User: The target is a sulfite reductase, or possibly one domain of it, and the binder is a nanobody.

Target sequence: MDKEELKKAIYQLIEQSAGKKKYKQADVIKHFRQQGIPDAETKAAIRELIDAGDLIYTYFGGSYIELGEKRKGA

Starting nanobody: QVQLVETGGGLVQPGGSLRLSCTASGFTFSFSIMTWYRQAPGKQRELVAVIGPSSSTTNYTDSVRGRFTISRDNTKNMVYLQMNSLKPEDTAVYYCNVDDGDSWGQGTQVTVSS

Predicted starting complex, target first:
Amino acid sequence: MDKEELKKAIYQLIEQSAGKKKYKQADVIKHFRQQGIPDAETKAAIRELIDAGDLIYTYFGGSYIELGEKRKGA
Amino acid sequence: QVQLVETGGGLVQPGGSLRLSCTASGFTFSFSIMTWYRQAPGKQRELVAVIGPSSSTTNYTDSVRGRFTISRDNTKNMVYLQMNSLKPEDTAVYYCNVDDGDSWGQGTQVTVSS
């Protein structure tokens, strides 16, 4: 799985769970590790999605990854 | 194996300052989200501050906003918590954490008392 495919898969995981379950970064890493993806690759892909505004970190007694709300708009 | 070591705690008077440090190893630090939590006696562990893989993404719980600053040095695998204007209610054991996972260090005691 190349980087762009992995980023899409991560985004889809978060998108499909929106409003149902909140993922911690450790949970996302574990999800893709179970599919054979090295942790460092998953973390790097998450970083790119966060830097681009596609995902954001949020907190409700912990830190979570959620969809970015304003990544394209002003 | 993730290893986390917190240092910099101590006894300080109200209004004082402390800087906590967290040394992290056993993972790719520059891609990790890092957090500080604290736990006062008889209370649940609570989130204090979070910093994303880049230093530009930070957030804080309301009770410390404006007084505490989280930062990181990716070249040294260090995360810091600068605590200013300390209050008795900041008294707790402070823990750093990686990716909000299940690995915890021993923590560092901060006591704010006159």
């Amino acid at each position: 799985m190349d980087k762009e495919e992995l980023k899409k898969a991560i985004y889809q995981l978060i998108e499909q769970s929106a409003g149902k379950k909140k993922y911690k970064q450790a949970d996302v890493i574990k999800h893709f590790r179970q599919q054979g993806i090295p942790d460092a690759e998953t973390k790097a892909a998450i970083r790119e999605l966060i830097d681009a505004g596609d995902l954001i970190y949020t907190y409700f007694g912990g830190s979570y990854i959620e969809l970015g709300e304003k990544r394209k708009g002003a | 194996q993730v290893q986390l070591v917190e240092t910099g705690g101590g006894l300080v008077q109200p209004g004082g300052s402390l800087r906590l440090s967290c040394t992290a190893s056993g993972f790719t630090f520059s891609f990790s989200i890092m957090t500080w939590y604290r736990q006062a006696p008889g209370k649940q562990r609570e989130l204090v501050a979070v910093i994303g893989p880049s230093s530009s993404t930070t957030n804080y719980t309301d009770s410390v906003r404006g007084r505490f600053t989280i930062s990181r040095d990716n070249t040294k695998n260090m995360v810091y918590l600068q605590m200013n204007s300390l209050k008795p209610e900041d008294t707790a054991v402070y823990y750093c954490n990686v990716d909000d996972g299940d690995s915890w260090g021993q923590g560092t005691q901060v006591t704010v008392s006159s």

What does the site look like?

Advisor: It combines the target's helical residues Q25, A26, I29, A40, K43, A44 and R47, strand residues Y57, Y59 and S63, and loop residues K24, G61 and G62. Numbering is sequential along each chain rather than by an antibody scheme. Every structure here is modeled, and every verdict on binding is a prediction from such a model, not a measurement.

User: Each step edits the nanobody and is compared with the reference, the best design so far. What does G52E+S54T do to the starting design?

Advisor: Predicted affinity rises sharply, and this becomes the reference. In CDR2, G52 has no lasting contact, whereas E52 lies against the target's Y57 and Y59 and hydrogen-bonds to Y59. Position 54 only grazes the target's R47 either way. Glutamate suits tyrosines, offering methylenes to their rings and a carboxylate to a hydroxyl, but neither edit is tested alone.

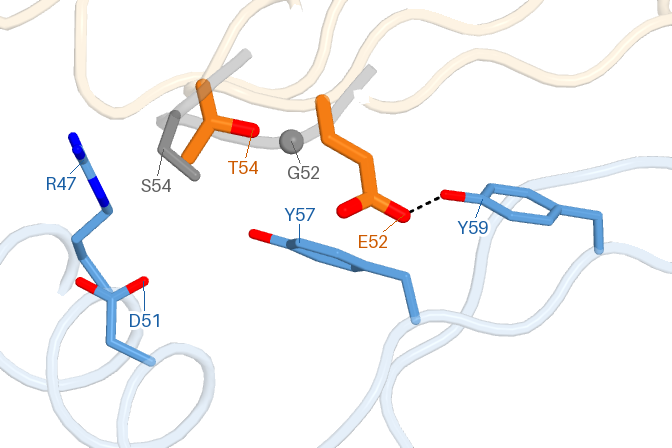
G52E+S54T near the target's R47, Y57 and Y59, with old side chains gray, new ones orange and target residues blue. Only one of the repeated predictions is pictured each time, with dashes for its possible hydrogen bonds; the text counts only contacts that most of the models share.

User: What about S32K+D99E?

Advisor: It scores far below the reference, with no reliable pose. Originally, S32 in CDR1 hydrogen-bonds to the target's K43. D99 in CDR3 forms a salt bridge with that lysine, hydrogen-bonds to Q25 and pairs backbones with A26. A lysine might repel K43, and a longer acid might overshoot its partners.

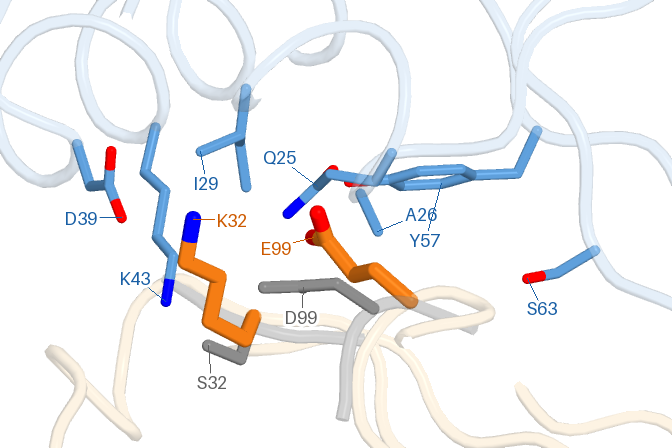
S32K+D99E laid onto the reference pose, near the target's Q25, A26 and K43.

User: And F31D, in CDR1?

Advisor: It is predicted to bind better and is carried forward. F31 rests against the target's K43, A44 and R47. D31 gives up A44 but retains K43 and the backbone hydrogen bond to Q25, adding a salt bridge to R47. The binder's P53 also meets R47. An acid seems to suit this positive patch better than a ring.

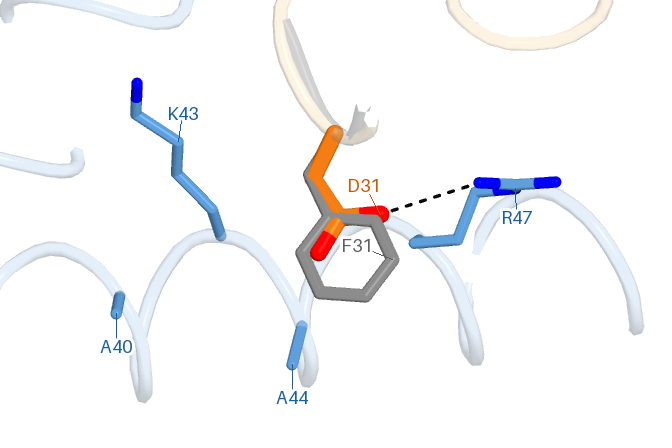
F31D beside the target's K43, A44 and R47.

User: How does F27Y+D31I fare?

Advisor: Predicted affinity falls steeply. Y27 in CDR1 leans on the target's K43, which F27 only brushes. I31 keeps the Q25 and K43 contacts but cannot form the salt bridge to R47. That loss is a plausible cause, although Y27 may contribute.

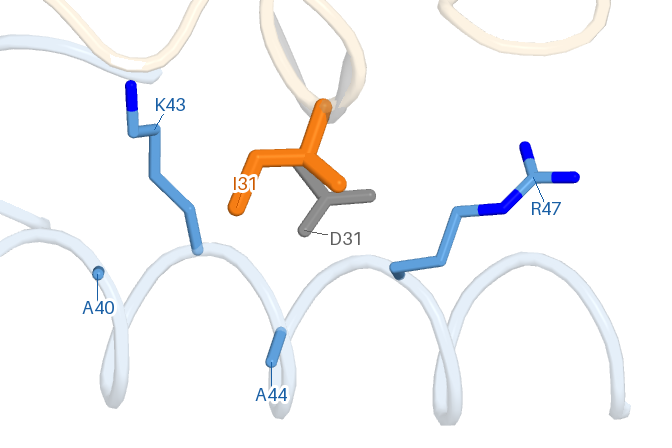
D31I beside the target's K43, A44 and R47.

User: What happens with T54E+D99Y?

Advisor: The pair is predicted to be strongly deleterious, and the model finds no convincing placement. T54 has little contact to lose, while tyrosine at 99 removes the charge facing the target's K43 and adds considerable bulk. I suspect position 99, but the edits are not separated.

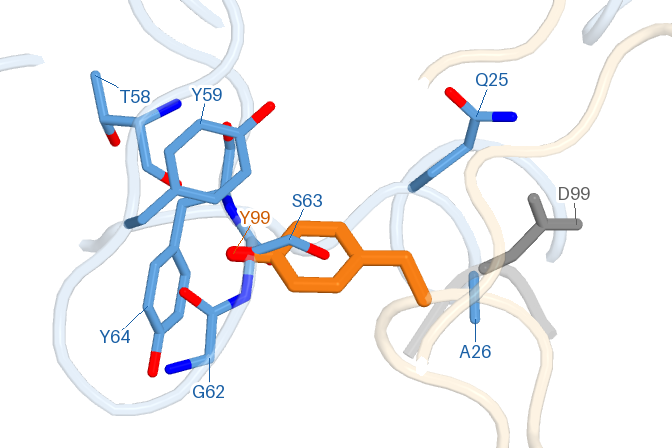
D99Y laid onto the reference pose, near the target's Q25, A26 and S63.

User: And D99N alone?

Advisor: It is predicted to bind much worse. N99 preserves the contacts with the target's Q25, A26 and I29, but loses the salt bridge to K43. The binder's D31 switches its own bridge from R47 to K43, and P53 leaves R47 and Y57. Since asparagine is nearly the same shape as aspartate, the charge appears to be what matters.

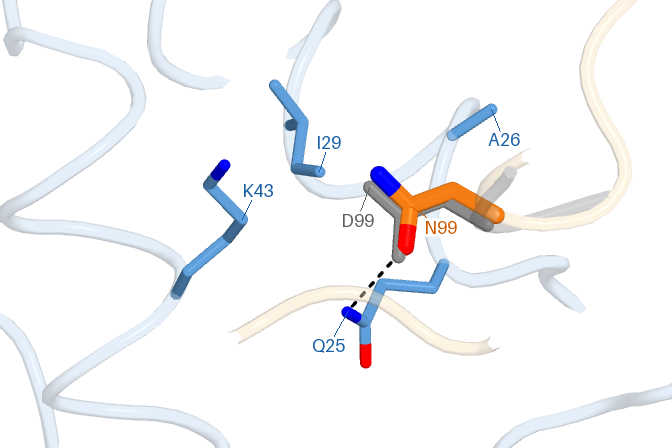
D99N among the target's Q25, A26, I29 and K43.

User: What does T54G+S56G do?

Advisor: It scores above the reference and replaces it. The contacts don't explain the gain: these CDR2 positions have little or no contact before or after, and the binder's P53 even loses touch with the target's R47. Glycines might let the loop turn more comfortably.

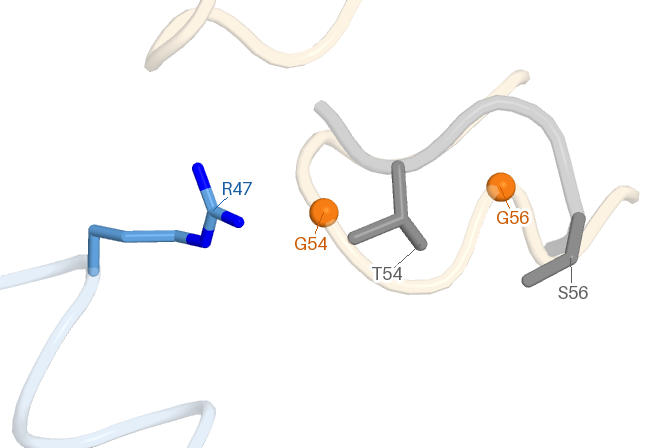
T54G+S56G near the target's R47.

User: How about P53G+D100G?

Advisor: Predicted affinity drops a long way. P53 in CDR2 sits against the target's Y57, which G53 no longer reaches. D100 in CDR3 touches K24 and hydrogen-bonds to both the backbone and side chain of S63, while G100 only skims them. Either loss could matter, as could the extra flexibility.

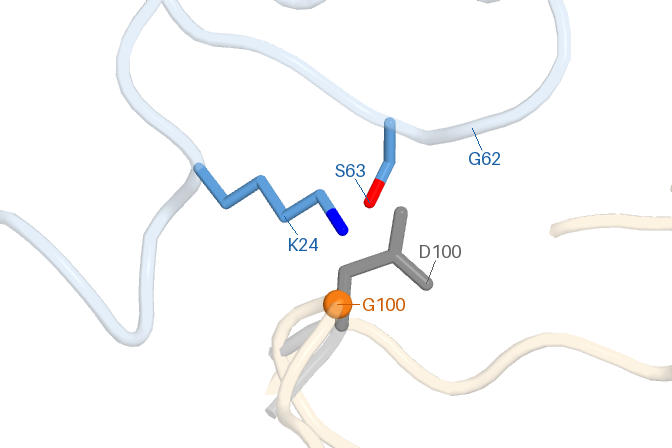
D100G near the target's K24, G62 and S63.

User: And G54N+D100S?

Advisor: This scores well below the reference. N54 reaches further than glycine, hydrogen-bonding to the target's R47 and D51. S100 keeps the hydrogen bonds to S63 and the contact with K24, but loses its packing against S63 and its charge. New hydrogen bonds do not guarantee a better prediction.

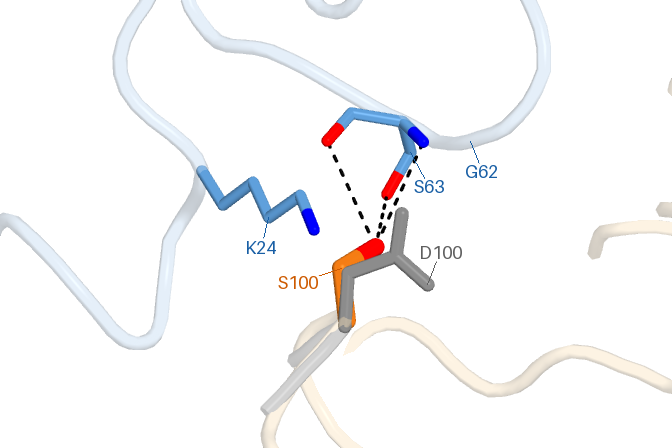
D100S near the target's K24, G62 and S63.

User: What about V50P, in CDR2?

Advisor: It is predicted to be neutral, so the reference stays. Proline, like valine, rests against the target's Y59. Elsewhere, the binder's S30 and P53 pick up R47, and D100 meets G62, without any net benefit.

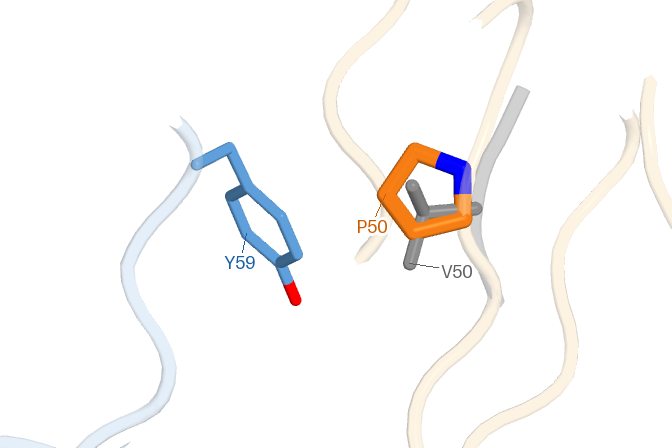
V50P beside the target's Y59.

User: What does P53W do?

Advisor: It is predicted to bind far worse. Tryptophan adds the target's R47 and I50 to the Y57 contact that proline makes. However, the binder's D31 loses Q25 and K43, and I33 loses Q25. The large ring seems to make room for itself by displacing CDR1.

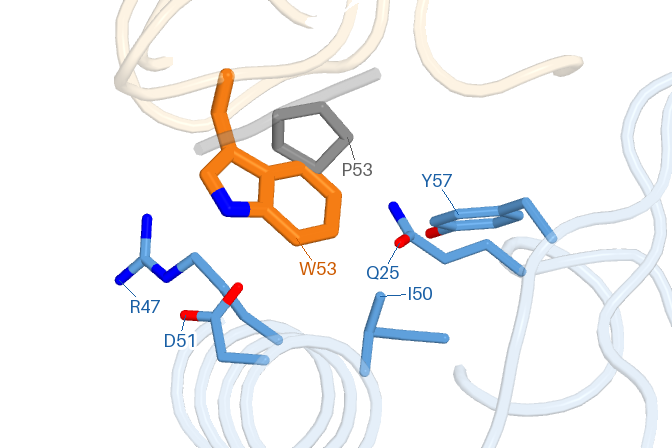
P53W among the target's Q25, R47, I50 and Y57.

User: And I33P, in CDR1?

Advisor: Predicted affinity falls heavily. I33 touches the target's Q25 and Y57, while proline reaches only Y57. The binder's T28 loses a backbone hydrogen bond to K43 as S30 gains one to R47. Proline's constrained backbone may reshape the loop.

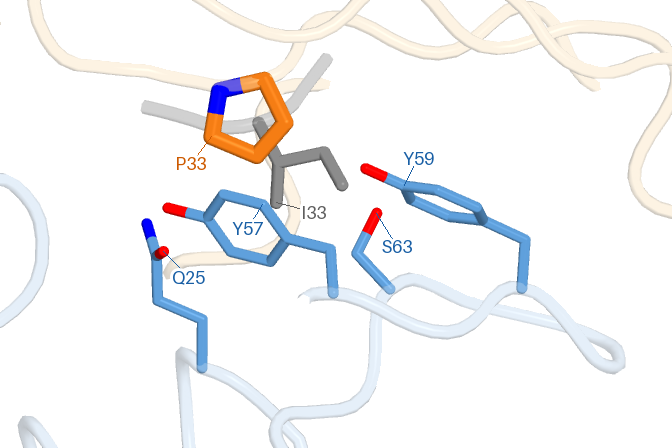
I33P near the target's Q25, Y57 and Y59.

User: How does D100S fare by itself?

Advisor: It scores below the reference. Again, serine retains the hydrogen bonds to the target's S63 but no longer packs against it. Aspartate may fill the space better, and its charge may help near K24, although no salt bridge appears. The fall is milder than with G54N+D100S, suggesting that N54 adds a cost there.

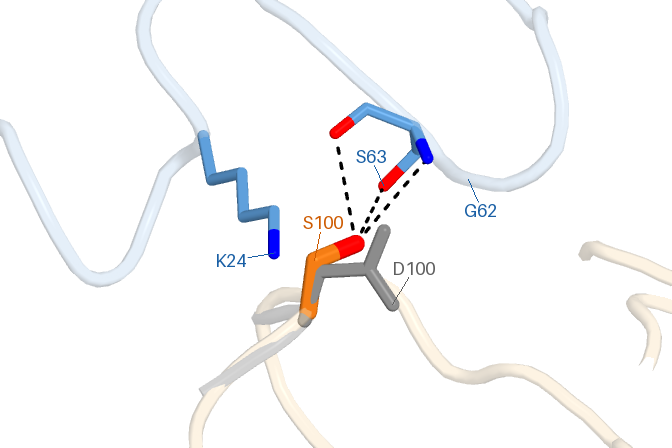
D100S alone, near the target's K24, G62 and S63.

User: What about I33H+D99S?

Advisor: This is predicted to be highly deleterious, with no trustworthy pose. Histidine puts a polar ring where isoleucine meets the target's Q25 and Y57, and serine removes the charge that pairs with K43. D99N suggests that the latter could suffice, leaving histidine's effect unknown.

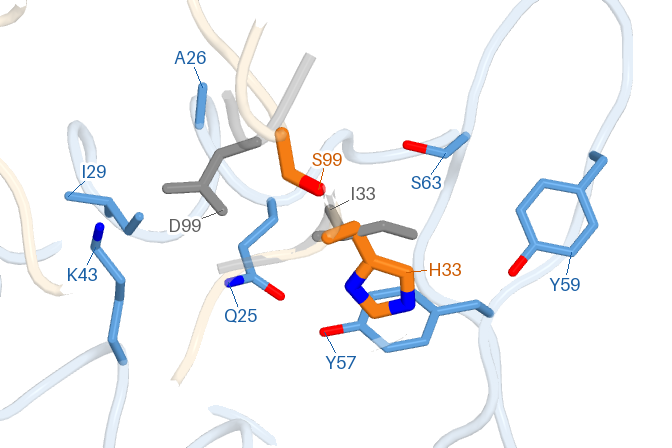
I33H+D99S laid onto the reference pose, near the target's Q25, K43 and Y57.

User: And V50A?

Advisor: Predicted affinity rises, making this the new reference. Alanine touches the target's Y59 just as valine does, so the contacts offer no clear explanation. Perhaps a methyl group lets the tyrosine settle more easily than either valine or proline allows.

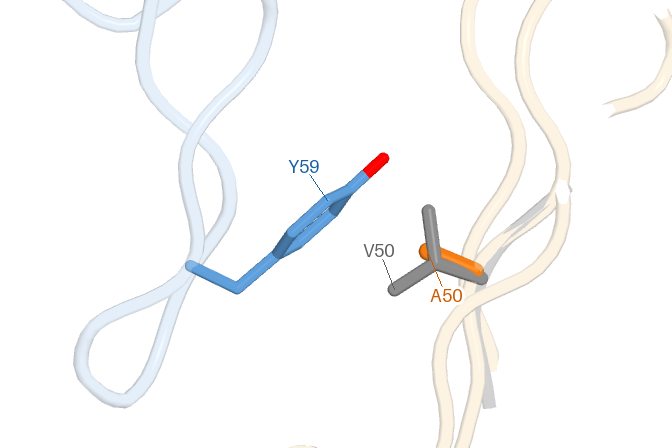
V50A beside the target's Y59.

User: What happens with I33Y?

Advisor: It scores far below the reference, in which I33 now lies against the target's Y57 and Y59. Y33 keeps Y57 but trades Y59 for S63. Together with I33P, this suggests that the spot needs isoleucine's particular shape, which neither ring supplies.

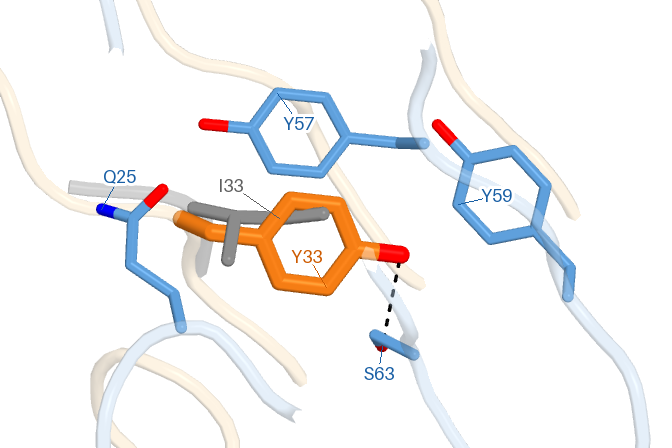
I33Y among the target's Q25, Y57, Y59 and S63.

User: How about S30Q, in CDR1?

Advisor: Predicted affinity is essentially unchanged, and the reference stands. S30 only brushes the target's R47, while Q30 hydrogen-bonds to it through its own backbone. Such a bond needs no particular side chain, so glutamine probably adds little.

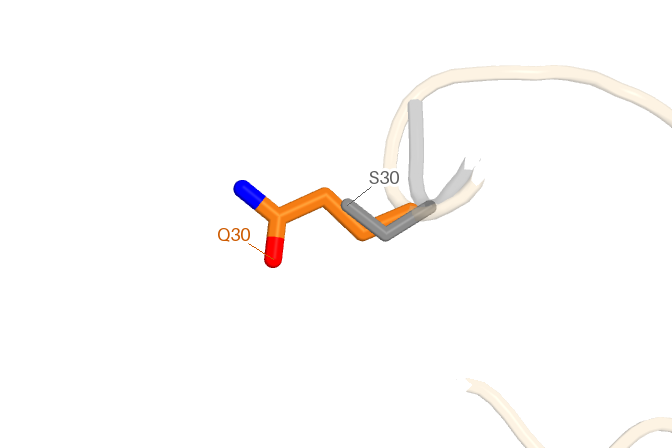
S30Q, with no target residue close enough to be drawn.

User: And E52W+N59F, both in CDR2?

Advisor: The pair is predicted to bind much worse. W52 still contacts the target's Y57 and Y59 but lacks glutamate's hydrogen bond. The binder's F59 meets the target's Y59, as N59 does. Nearby, the binder's I33 loses that tyrosine, and framework residue L47 shifts onto it from G61 and G62. Crowding and the lost bond are both plausible causes.

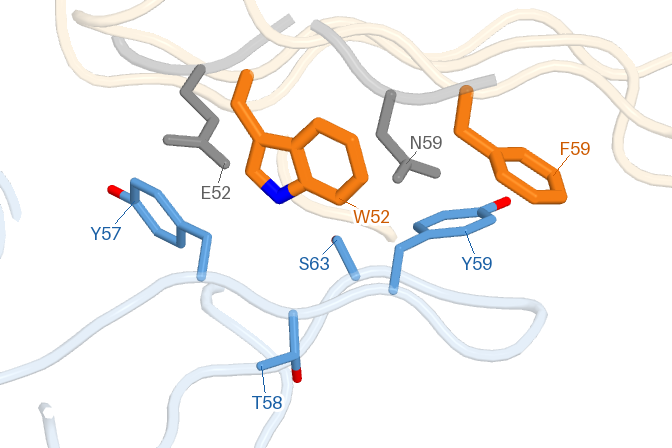
E52W+N59F near the target's Y57, Y59 and S63.

User: What does D31W+D100W do?

Advisor: Predicted affinity falls sharply, and no dependable pose emerges. Bulky, uncharged rings replace the aspartate that bridges to the target's R47 and the one that hydrogen-bonds to S63. Lost polar contacts or clashes at either position could be responsible.

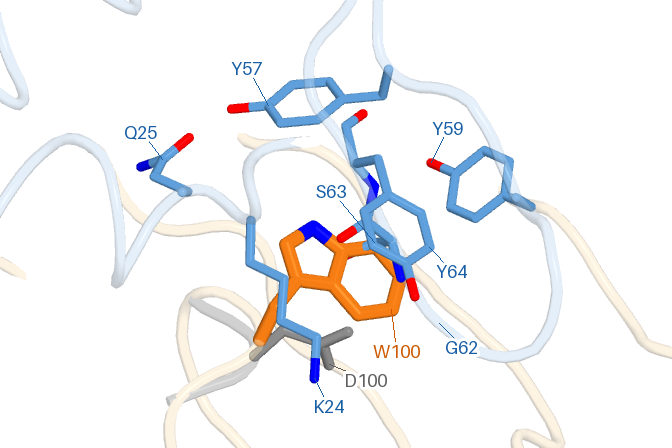
D100W laid onto the reference pose, near the target's K24, G62 and S63.

User: Which design is best overall?

Advisor: The one carrying F31D+V50A+G52E+S54G+S56G, with position 54 reaching glycine by way of threonine. It is predicted to bind far better than the start, and its modeled interface is confident.

Final nanobody: QVQLVETGGGLVQPGGSLRLSCTASGFTFSDSIMTWYRQAPGKQRELVAAIEPGSGTTNYTDSVRGRFTISRDNTKNMVYLQMNSLKPEDTAVYYCNVDDGDSWGQGTQVTVSS

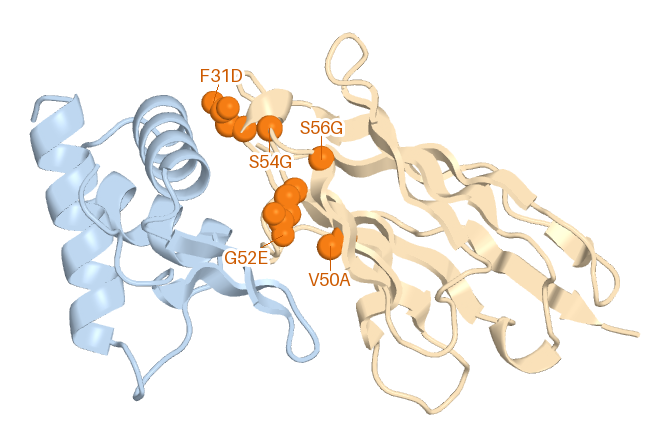
The whole final complex, with the target pale blue, the binder pale orange and side chains that differ from the start as orange spheres.

User: So what does this target want from a binder?

Advisor: The predictions favor short acids facing its basic residues. The binder's D99 pairs with the target's K43 while holding Q25 and A26, and even asparagine is a poor substitute. D31 pairs with R47, and D100 hydrogen-bonds to S63 beside K24. S32 supplies a further hydrogen bond to K43.

Around the target's Y57 and Y59, they favor a close fit: isoleucine at binder position 33, alanine at 50, proline at 53 and glutamate at 52, though E52 arrives with another edit. Glycines at 54 and 56 are favored as a pair, and position 30 accepts serine or glutamine.

They argue against removing the charge at 99, shrinking D100, or putting proline at 33. Large aromatics are disfavored at 33 and 53, and also fare badly within paired edits at 31, 52, 59, 99 and 100. Extra contacts are worth little in these models when they displace the ones that carry the interface.